The target is a SAM domain-containing protein from Archaea.

Target sequence: MSYEILWDDKVRDFLRKIHKDESRRIIKKVNSIVDDPRHYLETLVDIRSYKLRIGDFLALIDIDDLKKSISVVLIGHRKEIYKYIQRSGFNKK

Starting nanobody, numbered sequentially along the chain: QLQLVESGGGLVQAGGSMRLSCAASRNIIYVVTGWHRQAPGKQRELVAKIFLNSTDYADSVKGRFTISRDNTKNTVYLQMNSLKVEDTAVYYCAAGFLYEDKPYWGQGTQVTVSS

Structure prediction before any mutation:
Amino acid sequence: MSYEILWDDKVRDFLRKIHKDESRRIIKKVNSIVDDPRHYLETLVDIRSYKLRIGDFLALIDIDDLKKSISVVLIGHRKEIYKYIQRSGFNKK
Amino acid sequence: QLQLVESGGGLVQAGGSMRLSCAASRNIIYVVTGWHRQAPGKQRELVAKIFLNSTDYADSVKGRFTISRDNTKNTVYLQMNSLKVEDTAVYYCAAGFLYEDKPYWGQGTQVTVSS
Repeated sequence: MSYEILWDDKVRDFLRKIHKDESRRIIKKVNSIVDDPRHYLETLVDIRSYKLRIGDFLALIDIDDLKKSISVVLIGHRKEIYKYIQRSGFNKK
Repeated sequence: QLQLVESGGGLVQAGGSMRLSCAASRNIIYVVTGWHRQAPGKQRELVAKIFLNSTDYADSVKGRFTISRDNTKNTVYLQMNSLKVEDTAVYYCAAGFLYEDKPYWGQGTQVTVSS
């Protein structure tokens, strides 16, 4: 049975702001993995979360096997995600 | 919207310990979250930050302070050990989202270390 997709509010906001062709591509890709998410996902190095690459975008995904759901919890351009994880501060230029 | 509420501050003797808490109104596992402090007449400075299992600390607190998170309570902690008088400040919880310029801030909690 397929996993249910839960979309974080900030992820939904991001998808509304980007070009519609890219948001459609992201939604299609995430929908394509719901039958066997772990087949398509990679662990993020030094972090227990999972990642999905969608062209120039990277999505972080949390899997709940008990509820049969995947949560898309963060999305952005790959470089911006790595910068955010590694170096992004709160009060920066 | 995100709300952050700090607690746990107060008066402590030098060499003592104290734990600060920051309760968030939503899940913050995938949000860069941390603590800043501002002593009188000084600029606000980063103390510690956490994202997933990754942590980072200001040099002045390394080995003495530990940041951690309880995901079931949406709460971030700052365990402060071997406190010094120079640690006296208002401590602020903060969280920054990807692609947002301004972080969310709590109202702060006073920590006073007496000699």

All structures and binding changes here come from a computational model, and none has been measured.

Binding-wise, the V31Y+F51L+A94T+F97Y variant is predicted to be impaired relative to the starting design, which stays the reference. In the binder, F51 rests against target L60, Y84 and I85, A94 against target F90, and F97 against target K10, while V31 only grazes target Y84. The variant can't be placed reliably, so its contacts are unknown. Shrinking F51 may leave a hydrophobic patch underfilled, but any of the four mutations could be responsible.

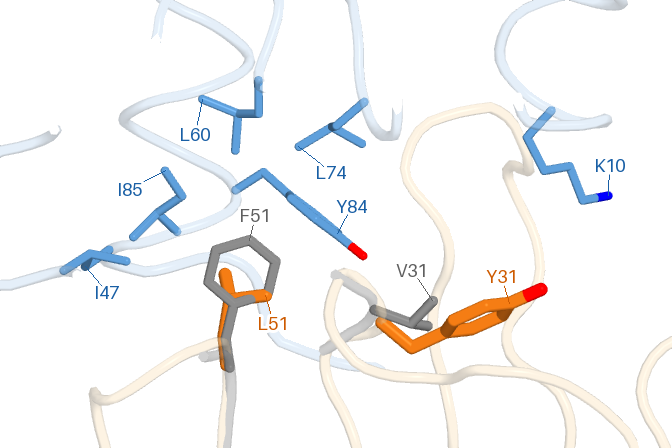
F51L and V31Y, overlaid on the earlier design's pose near target L60, Y84 and I85, with old side chains gray, new ones orange and target residues blue. Dashes in these pictures mark polar contacts in a single prediction; a bond that most other predictions lack is treated as absent in the text.

Y30K+F51L+A95Y+L98I is expected to weaken binding sharply. Binder Y30 hydrogen-bonds to target S49 and lies against D62 and V73, while binder L98 sits among target L74, E80, I81 and Y84. Both are replaced along with F51, and A95, which just brushes target F90, becomes much bulkier. No dependable pose emerges, though disturbing three packing sites together is a plausible cause.

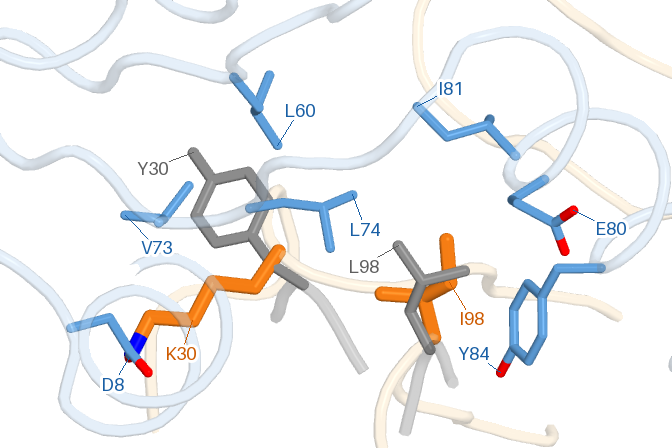
L98I and Y30K, with target V73, L74, I81 and Y84.

Let's talk about G96L. It helps predicted binding and becomes the new reference. The glycine, in CDR3, offers only a backbone hydrogen bond to target Y84. Leucine keeps that bond and adds a side chain that reaches target R87 and F90. The added nonpolar contact probably outweighs binder L98 losing touch with target E80.

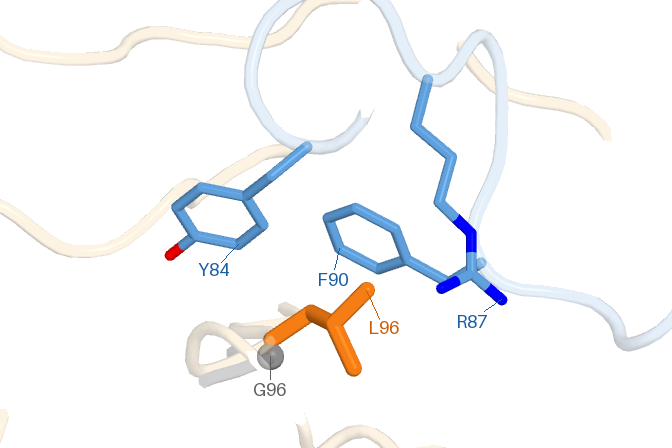
G96L, with target Y84, R87 and F90.

The modelled interaction of the S54V variant keeps about the strength of the reference, so the mutation isn't retained. This CDR2 serine has no consistent partner, whereas valine meets target D46 and I47. Binder F51 also picks up target L60, but binder Y30 loses its hydrogen bond to target S49. The gains and the loss may simply cancel.

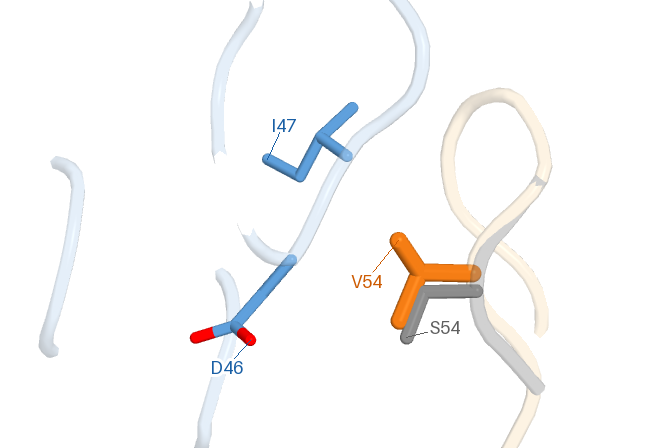
S54V, with target D46 and I47.

The E100G variant's predicted engagement with the target fades, and the glutamate stays. Binder E100 forms a salt bridge with K10 on a target helix, and glycine puts nothing in its place. Binder L96 also slips off target R87. The missing charge pair is the simplest explanation, although a more flexible CDR3 could contribute.

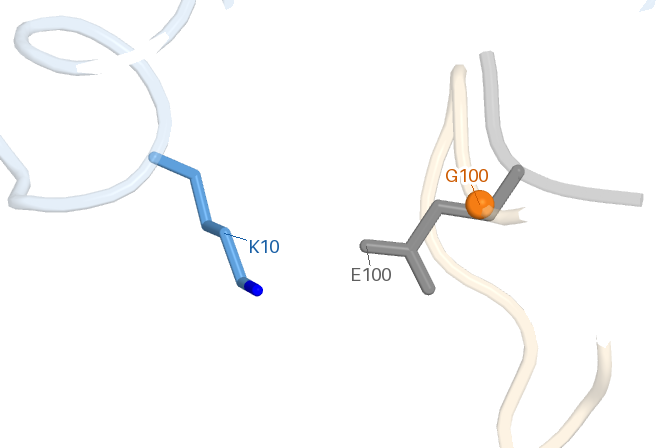
E100G, with target K10.

Were the binder to take on Y30N+N53D+L98F+Y99G, the computed result would be a loss of binding, so the reference stands. Glycine gives up Y99's packing with target F14, G76 and E80 and its hydrogen bonds to target H77. Binder N30 trades target S49 and D62 for hydrogen bonds to target D8 and the V73 backbone. Binder R26 also loses its salt bridge to target D8, and F97 leaves target K10.

Meanwhile, binder D53 gains target R48, S49 and Y50, and F98 reaches target G76 and E80 on top of leucine's partners. A losing combination like this can conceal a useful mutation.

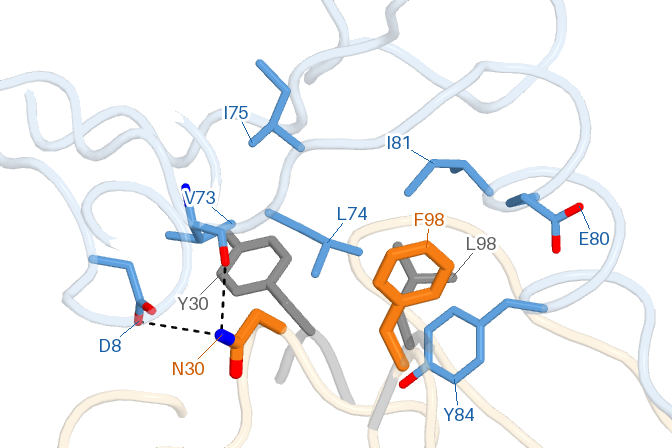
L98F and Y30N, with target D8, V73, L74, E80 and Y84.

For binding, the N53L+F97V+L98I+P103N variant is predicted to be severely impaired. Binder N53 hardly contacts the target, but the CDR3 residues all have partners there: F97 has K10, L98 has L74, I81 and Y84, and P103 has F90. Adding two beta-branched residues while removing a proline might reshape the loop. The variant's pose is too uncertain to check that.

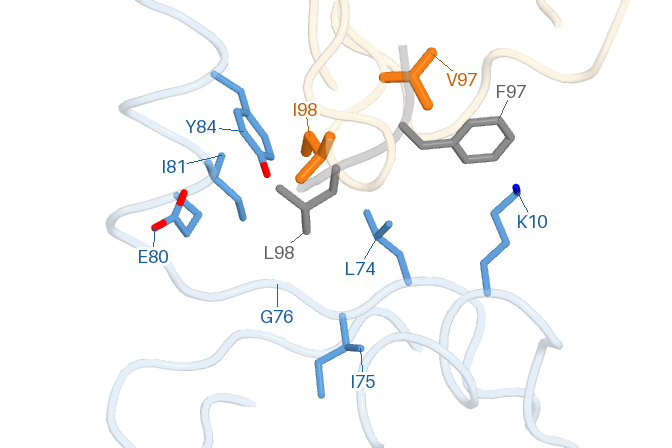
L98I and F97V, with target K10, L74, I81 and Y84.

Y99F is expected to weaken binding greatly. Binder Y99 lies against target F14, G76 and E80 and hydrogen-bonds to both the side chain and backbone of target H77. Phenylalanine lacks only the hydroxyl, yet the model no longer settles on a pose. That suggests the tyrosine's polar tip helps locate CDR3 in a way the ring alone cannot.

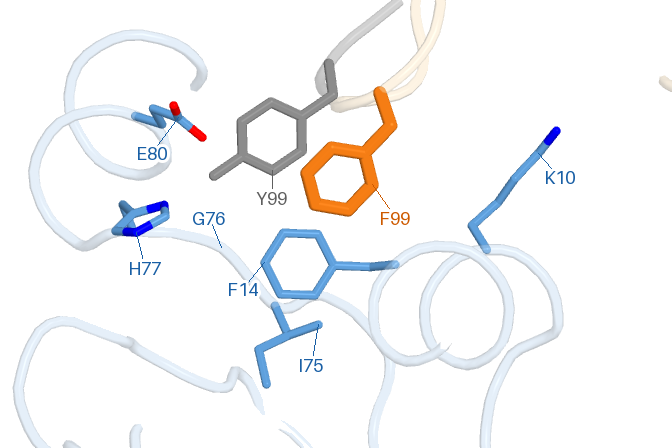
Y99F, with target F14, G76, H77 and E80.

Let's look at V32W+T33V+L52V+L98F. It helps binding in the model, and all four mutations join G96L in the reference. Binder W32 keeps valine's backbone hydrogen bond to target Y84 and its packing with Y84 and F90, then adds packing with target R87 and a hydrogen bond to that residue's backbone. Binder F98 extends leucine's contacts to target G76 and E80 and makes a backbone hydrogen bond to Y84. Binder V52 still touches target I47, and position 33 has no stable partner either way.

Nearby, binder Y99 trades target G76 for K10 and L74, F97 comes off target K10, and R26 loses its salt bridge to target D8, ending up near the like-charged K10. Fuller packing by the two aromatics probably pays for those losses, but neither mutation is tested alone.

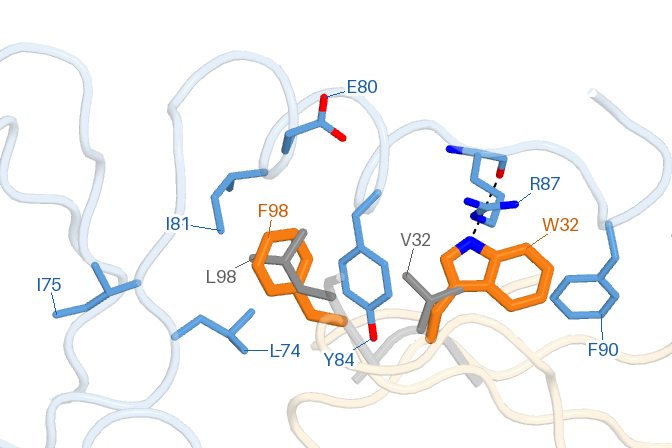
L98F and V32W, with target L74, E80, Y84, R87 and F90.

The interaction made by the R26Q+F51S+N53Q+S54T variant loses a great deal of predicted strength against the reference. Binder F51 now spans target I47, L60, L74, Y84 and I85, a hydrophobic surface that serine is poorly suited to cover. Binder S54 touches target I47, and N53 only skims I47 and R48. R26Q should remove the repulsion with target K10, so I suspect F51S, but with four mutations and no trustworthy pose, that remains a guess.

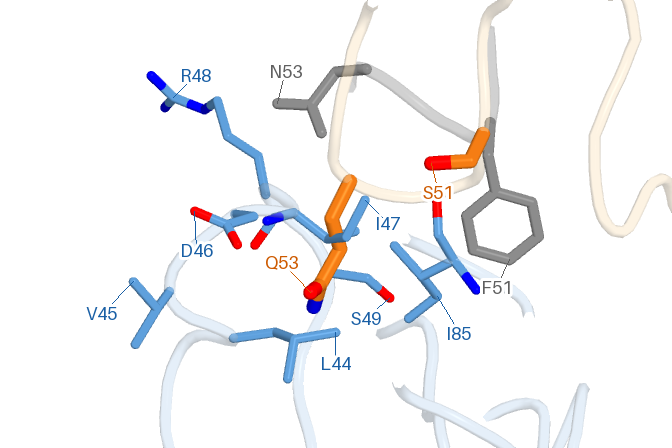
F51S and N53Q, overlaid on the earlier design's pose near target I47, R48 and I85.

The F97E variant's engagement with the target is predicted to intensify, making it the new reference. The phenylalanine only grazes target Y84, and glutamate makes similarly faint contact with target K10 and Y84. The clearer gains are elsewhere: binder Y30 settles against target S49 and L60, and binder L46 against target F90. A negative charge near the lysine may suit this spot better than an underused ring, though the direct contacts don't explain much.

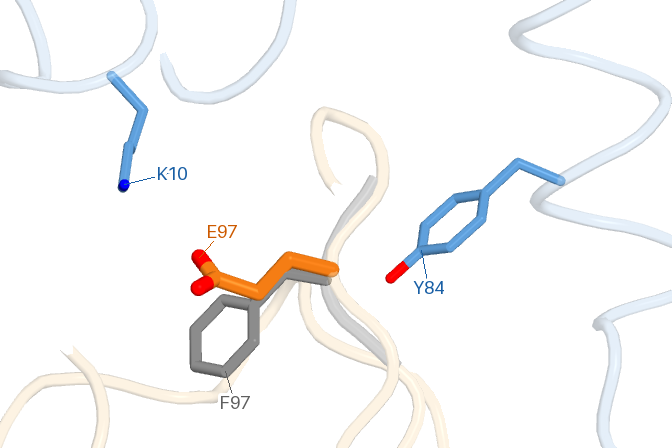
F97E, with target K10 and Y84.

Were the binder to adopt K49R, the expected result would be essentially no change in binding, so lysine stays. It lies against target F90, whereas arginine hydrogen-bonds to that residue's backbone. Binder Y30 also loses its hold on target S49 and L60, which may offset the new bond.

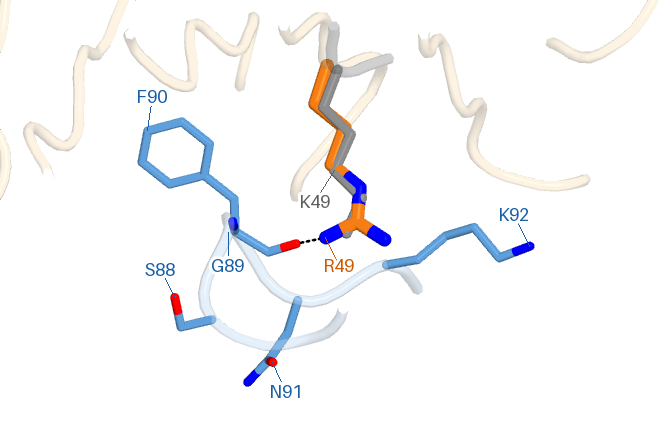
K49R, with target G89, F90 and N91.

Binding-wise, the V31L+N53V+F98K+P103M variant is heavily impaired in the prediction. Binder K98 still reaches target L74, E80 and Y84 but loses G76 and I81, and it brings a charge into a largely nonpolar site. Binder M103 loses proline's contact with target F90, and A94 comes off that ring too. Binder V53 keeps target I47 but drops the hydrogen bond to the R48 backbone, while position 31 stays marginal. Poorer packing at several sites probably adds up.

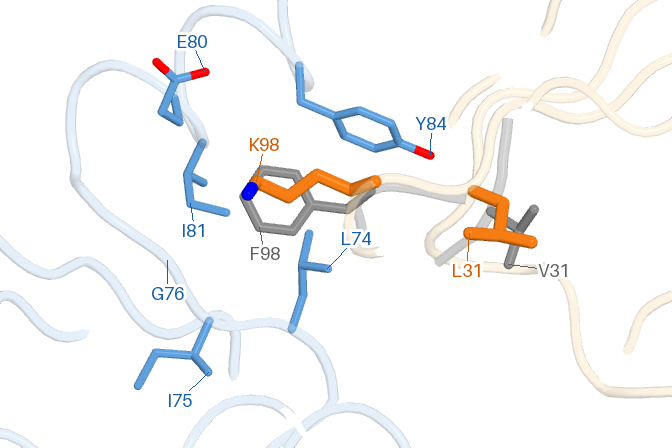
F98K and V31L, with target L74, G76, E80, I81 and Y84.

Y99A is expected to weaken binding. In this reference, binder Y99 rests on target K10 and F14 and hydrogen-bonds to the backbone of target I75. Alanine keeps none of that, and neighbouring F98 loses target L74. This again fits a role for the hydroxyl. The contacts don't show why the penalty is milder than for Y99F, although the two are compared with different references.

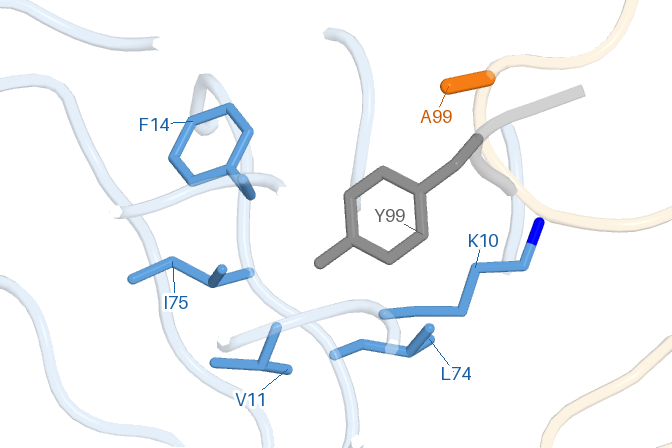
Y99A, with target K10, F14, L74 and I75.

Let's talk about L96I. It hurts predicted binding, so leucine stays. Both isomers make the backbone hydrogen bond to target Y84, but leucine covers target G89 and F90, while isoleucine touches R87 instead. Binder W32 also loses target F90 and its hydrogen bond to the Y84 backbone, and new contacts from binder L46, K49 and F51 don't compensate. Branching closer to the backbone probably fits this space less well.

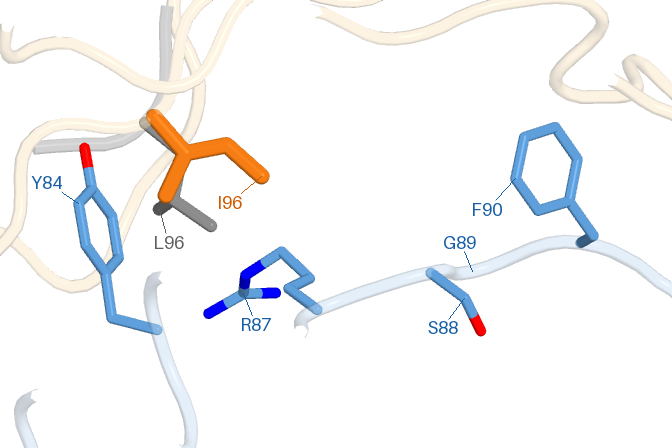
L96I, with target Y84, R87, G89 and F90.

The computed interaction of the W32L+V52L+N53D+S54V variant loses strength against the reference. Binder L32 still contacts target Y84 and F90 but lacks tryptophan's hydrogen bond to the Y84 backbone. CDR2 lets go of target I47 and R48: D53 moves to target V45, and L52 and V54 make only glancing contacts. Either the smaller residue at 32 or the shifted loop could account for the loss.

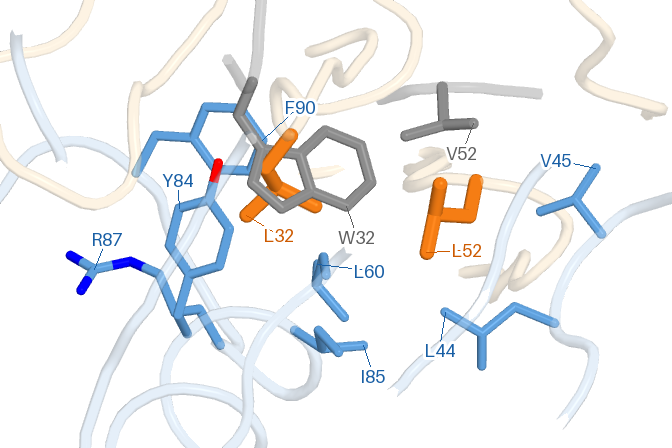
W32L and V52L, with target L44, L60, Y84 and F90.

The V52G variant's engagement with the target is predicted to fade. Binder V52 sits against target I47, which glycine scarcely reaches. Binder N53 loses I47 as well, and Y30 loses target L60 and its hydrogen bond to S49. Valine likely supplies both a small hydrophobic contact and support for its neighbours.

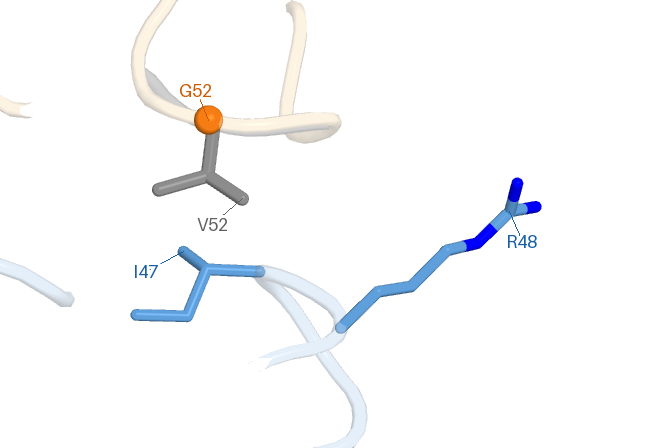
V52G, with target I47 and R48.

The best design overall carries V32W+T33V+L52V+G96L+F97E+L98F. It is predicted to bind far better than the start, with moderate confidence in the modelled interface.

Final sequence: QLQLVESGGGLVQAGGSMRLSCAASRNIIYVWVGWHRQAPGKQRELVAKIFVNSTDYADSVKGRFTISRDNTKNTVYLQMNSLKVEDTAVYYCAALEFYEDKPYWGQGTQVTVSS

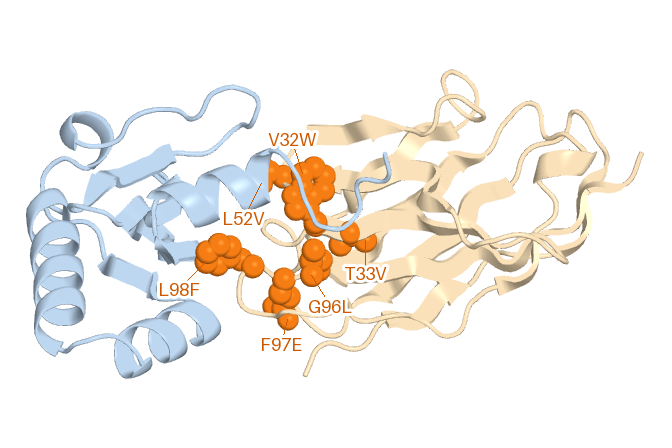
The whole final complex, with the target pale blue, the binder pale orange and the side chains that differ from the start as orange spheres.

The predictions favor a binder that covers target Y84 and F90 with well-fitting hydrophobic side chains while keeping backbone hydrogen bonds to Y84. Leucine at binder position 96 has the cleanest support, beating both glycine and isoleucine. Large aromatics at 32 and 98 appear to suit the same region, though they succeed only as part of a group. Binder H36, L46, K49, A94 and P103 complete the packing around target F90.

Around that core, the model favors binder Y99 with its hydroxyl, E100 paired with target K10, glutamate over phenylalanine at 97, and a nonpolar side chain at 52 against target I47. Binder Y30, hydrogen-bonded to target S49 and D62, and F51, against target I47, Y84 and I85, also look worth keeping, although neither is mutated alone.

The predictions argue against stripping the side chains at 52, 99 or 100, and against trusting conservative swaps such as Y99F and L96I. They also show no clear benefit from a new contact, like those at 49 and 54, when an existing one is lost in exchange.